Designing an antibody Fv against a LysR family transcriptional regulator

The target is a LysR family transcriptional regulator from Gammaproteobacteria: MQHELSAISIFVTVVEAGSFVKAAEQLHLTRSAISKNIARLEDQLGVALFKRTTRSLSMTDEGALFYEHSRRALSEISVHDKFHRTLILSGFCLLKIAKIS

The starting Fv, with each chain numbered sequentially (H: marks heavy, L: marks light, and target residues have no prefix), is: VH: DVQLQESGPSLVKPSQTLSLTCSVTGDSITMGFWSWIRKFPGNRLEYMGYVVGGDYTNYNPSLKSRISITRDTSKNQYYLDLNSVTTEDTATYYCANLYQLYWGQGTLVTVSA VL: DIVLTQSPATLSVTPGNSVSLSCRASQSVYYDLHWYQQKSHESPRLLIKAASTRMSGIPSRFSGSGSGTDFTLSINSVETEDFGMYFCQQDYRTPYTFGGGTKLEIK

Computed backbone of the complex, before any changes:
Amino acid sequence: MQHELSAISIFVTVVEAGSFVKAAEQLHLTRSAISKNIARLEDQLGVALFKRTTRSLSMTDEGALFYEHSRRALSEISVHDKFHRTLILSGFCLLKIAKIS
Amino acid sequence: DVQLQESGPSLVKPSQTLSLTCSVTGDSITMGFWSWIRKFPGNRLEYMGYVVGGDYTNYNPSLKSRISITRDTSKNQYYLDLNSVTTEDTATYYCANLYQLYWGQGTLVTVSA
Amino acid sequence: DIVLTQSPATLSVTPGNSVSLSCRASQSVYYDLHWYQQKSHESPRLLIKAASTRMSGIPSRFSGSGSGTDFTLSINSVETEDFGMYFCQQDYRTPYTFGGGTKLEIK
Repeated sequence: MQHELSAISIFVTVVEAGSFVKAAEQLHLTRSAISKNIARLEDQLGVALFKRTTRSLSMTDEGALFYEHSRRALSEISVHDKFHRTLILSGFCLLKIAKIS
Repeated sequence: DVQLQESGPSLVKPSQTLSLTCSVTGDSITMGFWSWIRKFPGNRLEYMGYVVGGDYTNYNPSLKSRISITRDTSKNQYYLDLNSVTTEDTATYYCANLYQLYWGQGTLVTVSA
Repeated sequence: DIVLTQSPATLSVTPGNSVSLSCRASQSVYYDLHWYQQKSHESPRLLIKAASTRMSGIPSRFSGSGSGTDFTLSINSVETEDFGMYFCQQDYRTPYTFGGGTKLEIK
């Protein structure tokens, strides 16, 4: 649960920074740690959030939708009791992704 | 350095379709949220919508029946089509990447007979 | 729709003085409130993201605070380059909306 919230925060930072390198700098993490957290999040969700080629990084439609819901959930958690943060991010975000897919 | 530039007609007649192009240089539009925002006379700003990913879109519901935002990744451009315009659609139109700090310079479009 | 009400509509200030601009939301937007500056003949520029995060390259005299429904942009020791329009914007819930703006002008 704690690691899932960390992975969601890392994903949001990657999207907003525009690259894994910039997100690693902002979070004081290695690129490898960023990649591992994103891969774990994608495995848990059962969908790809990014596409990678040898030339570029792009965000999937599922990634865009998950970003919108994740950003709102993190904002709500920052205002409310931390005990609810795990339930909101793991439950509501996954349900909303599944309904839209 | 990322730059956005709007292009298209400055005058459109009522009932026609307003069509604008945003040309993006310095970054690929395959990442990010690529949006259209307009500023009416009197300084009121309205968020119109965006396109992202594999052409996923999100539109302001007030425009939903009239708006289309599309992209062409091979040209690194994205587009606004607004159907059935009226004089109330007269505004300065901006393309922007709201989550990544980049805005075009804006283009004034006047809807007039 | 979430209505953002900015006040005052116009704020006249002598350079060197400090000011606060208000944005009030019709319902909670949590921290999903952003501040933009728009000078004459320029495009909007993002100053503050997520209520309080100052963007890179924005002078430290700008700061944001608040959450939920009440938000403040503060400018300590206003400089002549700061005059122009200021807008708040929420992206908590579609349709995303902007405030009506505050004009900061020289006294």

All structures and rankings here are computed predictions, and none has been checked by experiment.

Candidate 1. H:M31Y in CDR-H1 and H:G54R in CDR-H2 together rank far lower than the starting design, which remains the template. In the template, H:M31 nestles against F50, L57, S58 and M59 on the target's strands, and the backbone of H:G54 hydrogen-bonds to D61. The candidate cannot be placed reliably on the target. A rigid ring may not fit where flexible methionine does, or the loop may need its glycine.

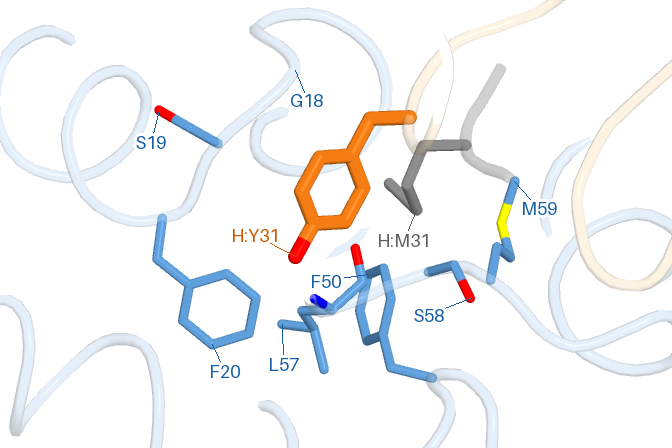
H:M31Y near target F50, L57, S58 and M59, with the old side chain in gray, the new one in orange and target residues in blue. Throughout, dashed lines are the polar contacts of just the one model drawn; some don't hold up in repeat predictions, and the text doesn't count them.

Candidate 2. With H:D55G in CDR-H2 and H:L101G in CDR-H3, the ranking is essentially unchanged, and the template stays. H:55 only grazes D61 before and after, while H:101 has no lasting contact either way, so there is probably little to lose. Nearby hydrogen bonds rearrange, and the salt bridge from L:K49 to E16 disappears with no net cost.

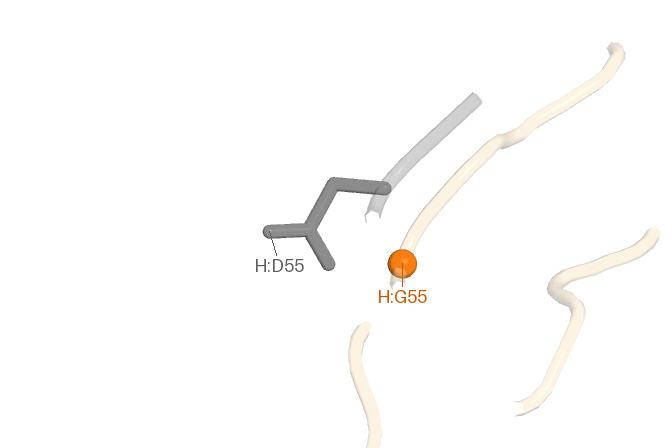
H:D55G, with no target residue near enough to draw.

Candidate 3. Pairing H:F33M in CDR-H1 with H:G53S in CDR-H2 is expected to give a much weaker binder. The template's H:F33 ring rests against M59, A64 and Y67, and H:G53 skims M59, T60 and D61. No dependable complex emerges for the candidate. Methionine may be a poor substitute for the flat ring, or serine may crowd a close approach.

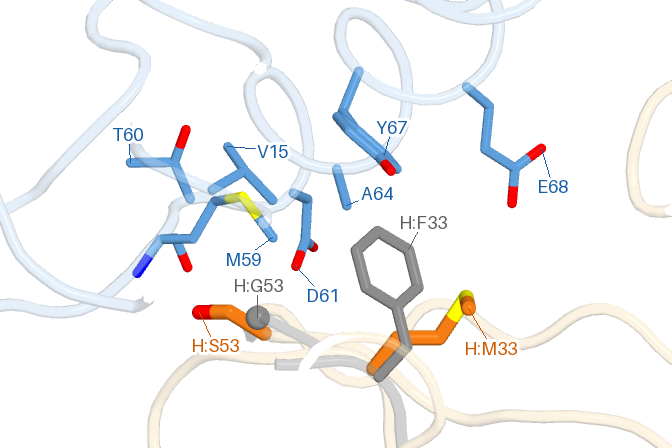
H:F33M and H:G53S laid onto the template's pose, near target M59, D61, A64 and Y67.

Candidate 4. H:Y50E in CDR-H2 comes with L:Y30F in CDR-L1, and the pair ranks far lower. Originally H:Y50 hydrogen-bonds to E68, and L:Y30 lies along S75, E76, V79 and H80. The new model is too uncertain to show contacts. Putting a carboxylate near the acidic E68 seems more disruptive than removing a hydroxyl from L:Y30, but the two effects are not separated.

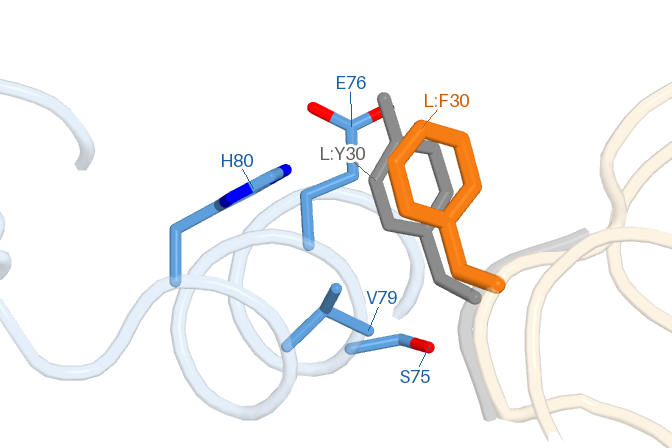
L:Y30F beside target S75, E76, V79 and H80.

Candidate 5. Exchanging aromatics through H:F33Y in CDR-H1 and H:Y99F in CDR-H3 lowers the ranking. H:Y33 keeps Y67 and gains a hydrogen bond to E68, but gives up M59 and A64. H:Y99 lies against Y67 and hydrogen-bonds to R71, whereas H:F99 merely brushes E16 and Y67. The backbone bond from H:T30 to M59 also goes, though H:G54 gains one. The new hydrogen bonds apparently cannot make up for looser packing.

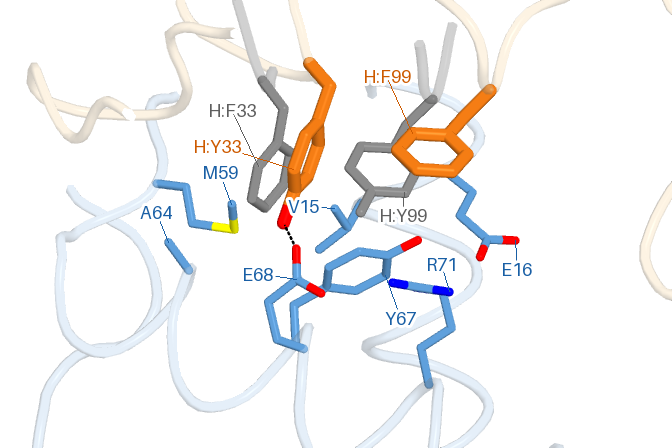
H:F33Y and H:Y99F among target M59, A64, Y67, E68 and R71.

Candidate 6. The combination of H:Y99H in CDR-H3 and L:R93L in CDR-L3 ranks higher and becomes the template. The smaller histidine lets go of R71, settles against E16 and Y67, and hydrogen-bonds to Y67. L:R93 has no stable partner, while its replacement leucine leans on R72. Leucine can cover the hydrocarbon part of an arginine without bringing another positive charge near it, so either mutation could account for the gain.

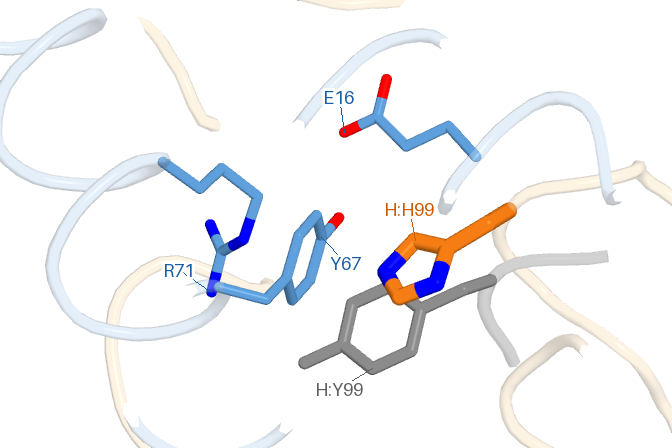
H:Y99H with target E16, Y67 and R71.

Candidate 7. Carrying H:D55T in CDR-H2 and L:D32S in CDR-L1, this candidate is expected to be a stronger binder, and both mutations are kept. Where H:D55 makes no consistent contact, threonine hydrogen-bonds to D61 through backbone and side chain, and the H:Y56 backbone joins in. Removing a negative charge plausibly lets the loop approach D61. L:S32 retains the hydrogen bond to S75 but loses aspartate's salt bridge to R71, which picks up a hydrogen bond from L:Y96.

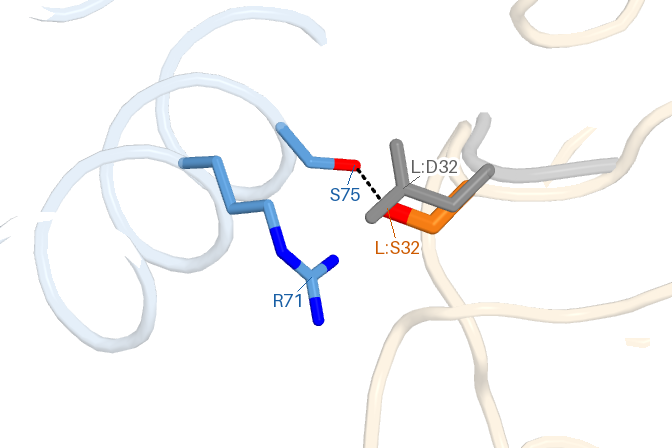
L:D32S next to target R71 and S75.

Candidate 8. H:Y56F in CDR-H2 plus L:D91Q in CDR-L3 ranks lower than the template. Phenylalanine preserves the tyrosine's contacts with D61 and A64. Glutamine keeps the backbone hydrogen bond to R71 but loses both the salt bridge and the packing against it. That looser hold on R71 is the likelier cause, although the missing hydroxyl at H:56 cannot be ruled out.

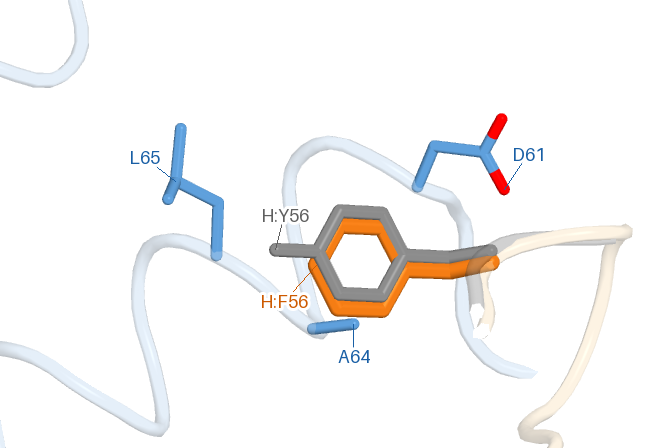
H:Y56F alongside target D61, A64 and L65.

Candidate 9. Introducing H:Y50N in CDR-H2 and H:Q100H in CDR-H3 leaves the ranking about level, and neither is carried forward. The short asparagine no longer reaches E68, and histidine trades glutamine's hydrogen bond to the A17 backbone for glancing contact with V15 through G18. Meanwhile H:T30 gains a backbone bond to M59. Either the lost bonds matter little or this gain offsets them.

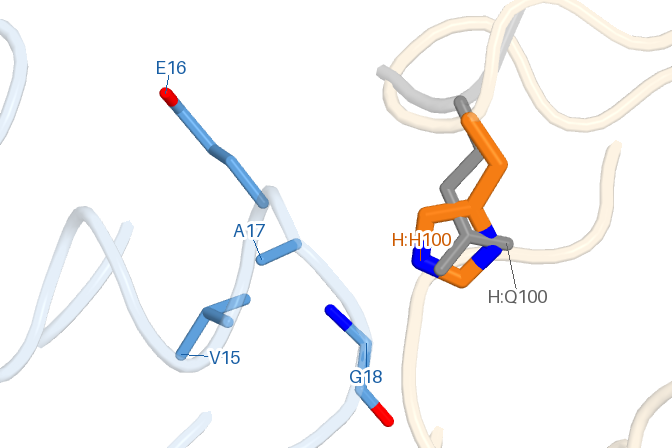
H:Q100H near target V15, E16, A17 and G18.

Candidate 10. Two neighboring CDR-L1 mutations, L:V29M and L:Y30D, are expected to make a weaker binder. L:29 loses only a faint touch on S75. At L:30, a ring spanning S75, E76 and V79 gives way to an aspartate that rests on V79 alone and puts its negative charge close to E76. The L:Y31 backbone bond to S75 and the L:K49 salt bridge also vanish. Lost coverage and repulsion probably both contribute.

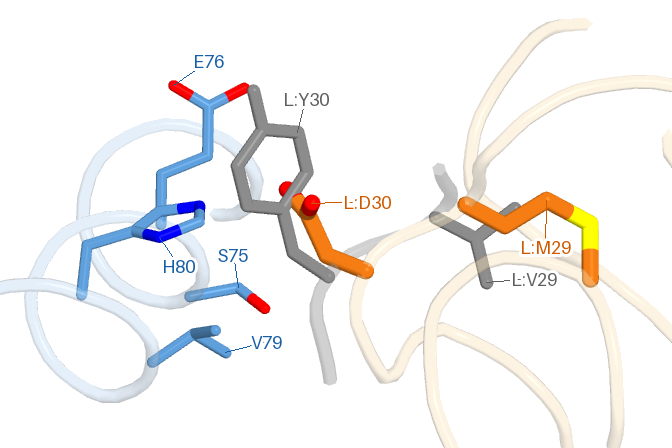
L:V29M and L:Y30D opposite target S75, E76, V79 and H80.

Candidate 11. The framework mutation L:K49Y, together with L:Y92R in CDR-L3, ranks lower. L:Y49 hardly reaches E16, the lysine's salt-bridge partner. L:R92 still lies against R72 and E76 and turns the tyrosine's hydrogen bond with E76 into a salt bridge, but it also brings positive charge close to R72. L:Y30 and L:Y31 lose contacts with S75. Where opposite target charges sit side by side, a neutral polar ring may be the better partner.

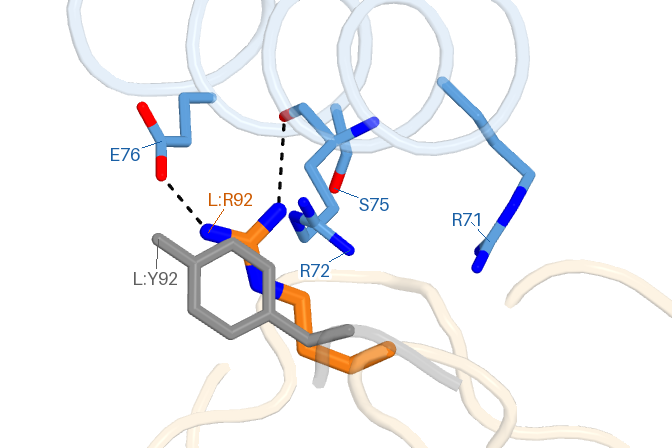
L:Y92R with target R71, R72, S75 and E76.

Candidate 12. With H:F33N in CDR-H1 and L:Y30E in CDR-L1, the expectation is a far weaker binder. The template's H:F33 covers V15, M59, A64 and Y67, and its L:Y30 covers S75, E76 and V79. The candidate has no trustworthy placement, so the explanation is an inference: asparagine is too small and polar for the first patch, and glutamate risks repelling E76 at the second.

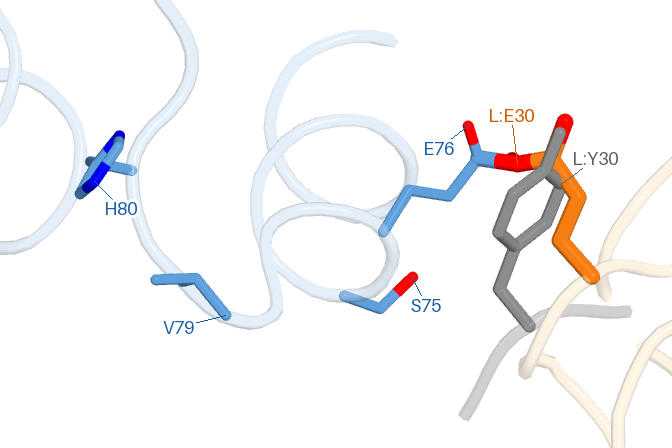
L:Y30E close to target S75, E76, V79 and H80.

Candidate 13. Two new tyrosines, H:D27Y in CDR-H1 and L:D91Y in CDR-L3, leave the candidate roughly tied with the template, which is retained. H:27 moves from grazing K22 to lying against G18 and hydrogen-bonding to its backbone. L:Y91 loses the salt bridge to R71 but, unlike the earlier glutamine, keeps the packing. H:Q100 gains contacts with V15 and E16 as L:K49 loses its salt bridge. Covering R71 may matter more than pairing its charge, unless the heavy-chain gains mask a loss.

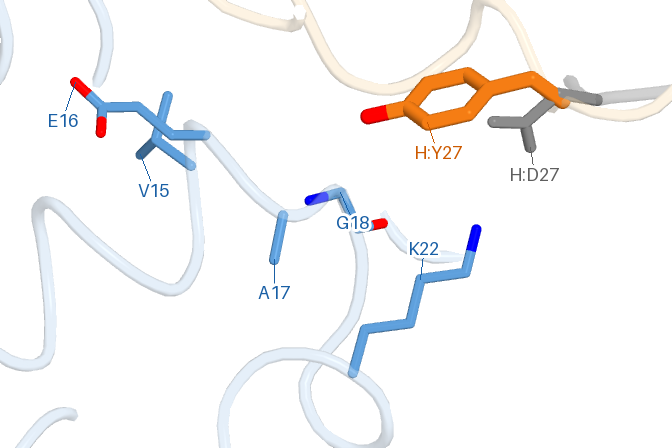
H:D27Y in the vicinity of target A17, G18 and K22.

Candidate 14. H:M31T in CDR-H1 and H:Y56H in CDR-H2 send the ranking far lower. They replace the methionine that fits against F50, L57, S58 and M59 and the tyrosine that rests on D61 and A64. The prediction settles on no clear binding mode. Short, branched threonine probably cannot fill the methionine's space, though the smaller, more polar ring at H:56 may share the blame.

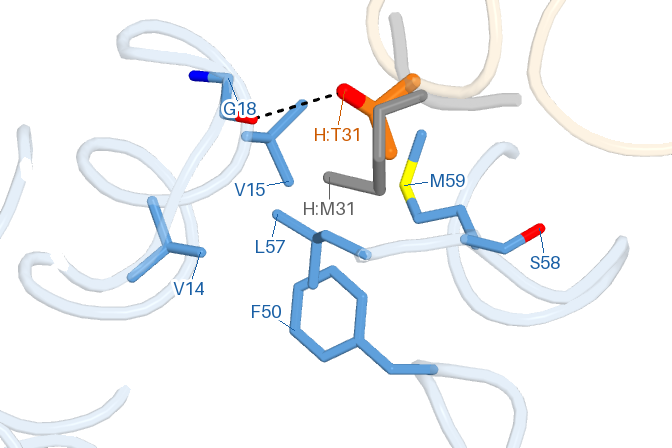
H:M31T facing target F50, L57, S58 and M59.

Candidate 15. Combining L:Y30S in CDR-L1 with L:Y96D in CDR-L3 is expected to yield a weaker binder. Serine hydrogen-bonds to S75 but gives up the ring's packing along the helix, and L:Y31 slips off S78. L:Y96 hydrogen-bonds to E68 and R71 and lies against R71, whereas aspartate holds neither. Its charge might seem to suit the arginine, but it appears too short to reach.

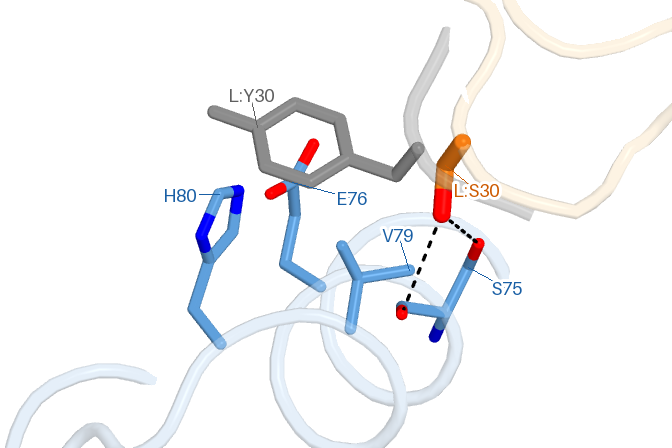
L:Y30S across from target S75, E76, V79 and H80.

Candidate 16. H:V52A in CDR-H2 with L:T94L in CDR-L3 ranks higher and takes over as the template. The direct contacts do not explain this well: alanine gives up valine's packing on M59 and A64, and leucine only brushes E68 where threonine has no regular contact. Elsewhere, H:T30 gains a backbone bond to M59, H:G54 gains one to D61, and H:Y56 reaches L65. A smaller side chain at H:52 may let the surrounding loops sit closer.

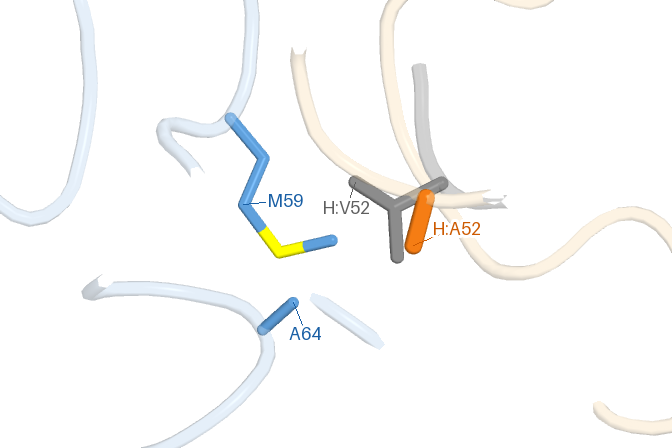
H:V52A beside target M59 and A64.

Candidate 16 is the best design overall and ranks far higher than the start. It carries H:V52A, H:D55T, H:Y99H, L:D32S, L:R93L and L:T94L: VH: DVQLQESGPSLVKPSQTLSLTCSVTGDSITMGFWSWIRKFPGNRLEYMGYVAGGTYTNYNPSLKSRISITRDTSKNQYYLDLNSVTTEDTATYYCANLHQLYWGQGTLVTVSA VL: DIVLTQSPATLSVTPGNSVSLSCRASQSVYYSLHWYQQKSHESPRLLIKAASTRMSGIPSRFSGSGSGTDFTLSINSVETEDFGMYFCQQDYLLPYTFGGGTKLEIK

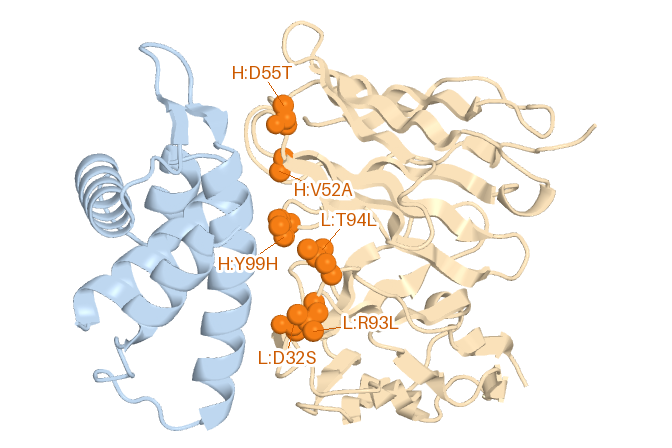
The whole final complex, with the target in pale blue, the binder in pale orange and side chains that differ from the start as orange spheres.

What does this target want from a binder? Every mutation comes in a pair, so preferences at single positions are inferred. On the heavy chain, the predictions favor a flexible hydrophobic methionine at H:31 against F50 and L57 through M59, and phenylalanine at H:33 against V15, M59, A64 and Y67. They favor small, uncharged residues from H:52 to H:55, with the H:G54 backbone and H:T55 hydrogen-bonding to D61, followed by tyrosine at H:56. A compact polar ring at H:99 suits E16 and Y67.

On the light chain, the predictions favor tyrosines at L:30, L:31, L:92 and L:96 along the helix from E68 to V79. These are supported by a small hydrogen-bonding residue at L:32, a side chain at L:91 that lies against R71, and leucines at L:93 and L:94.

The predictions argue against acidic side chains facing E68 or E76, positive charge beside R72, and replacing H:M31 or H:F33. They also disfavor trading a well-seated ring for a short polar residue. Individual salt bridges and hydrogen bonds often come and go without a net penalty, while the best-ranked designs all keep the broad aromatic and hydrophobic contacts.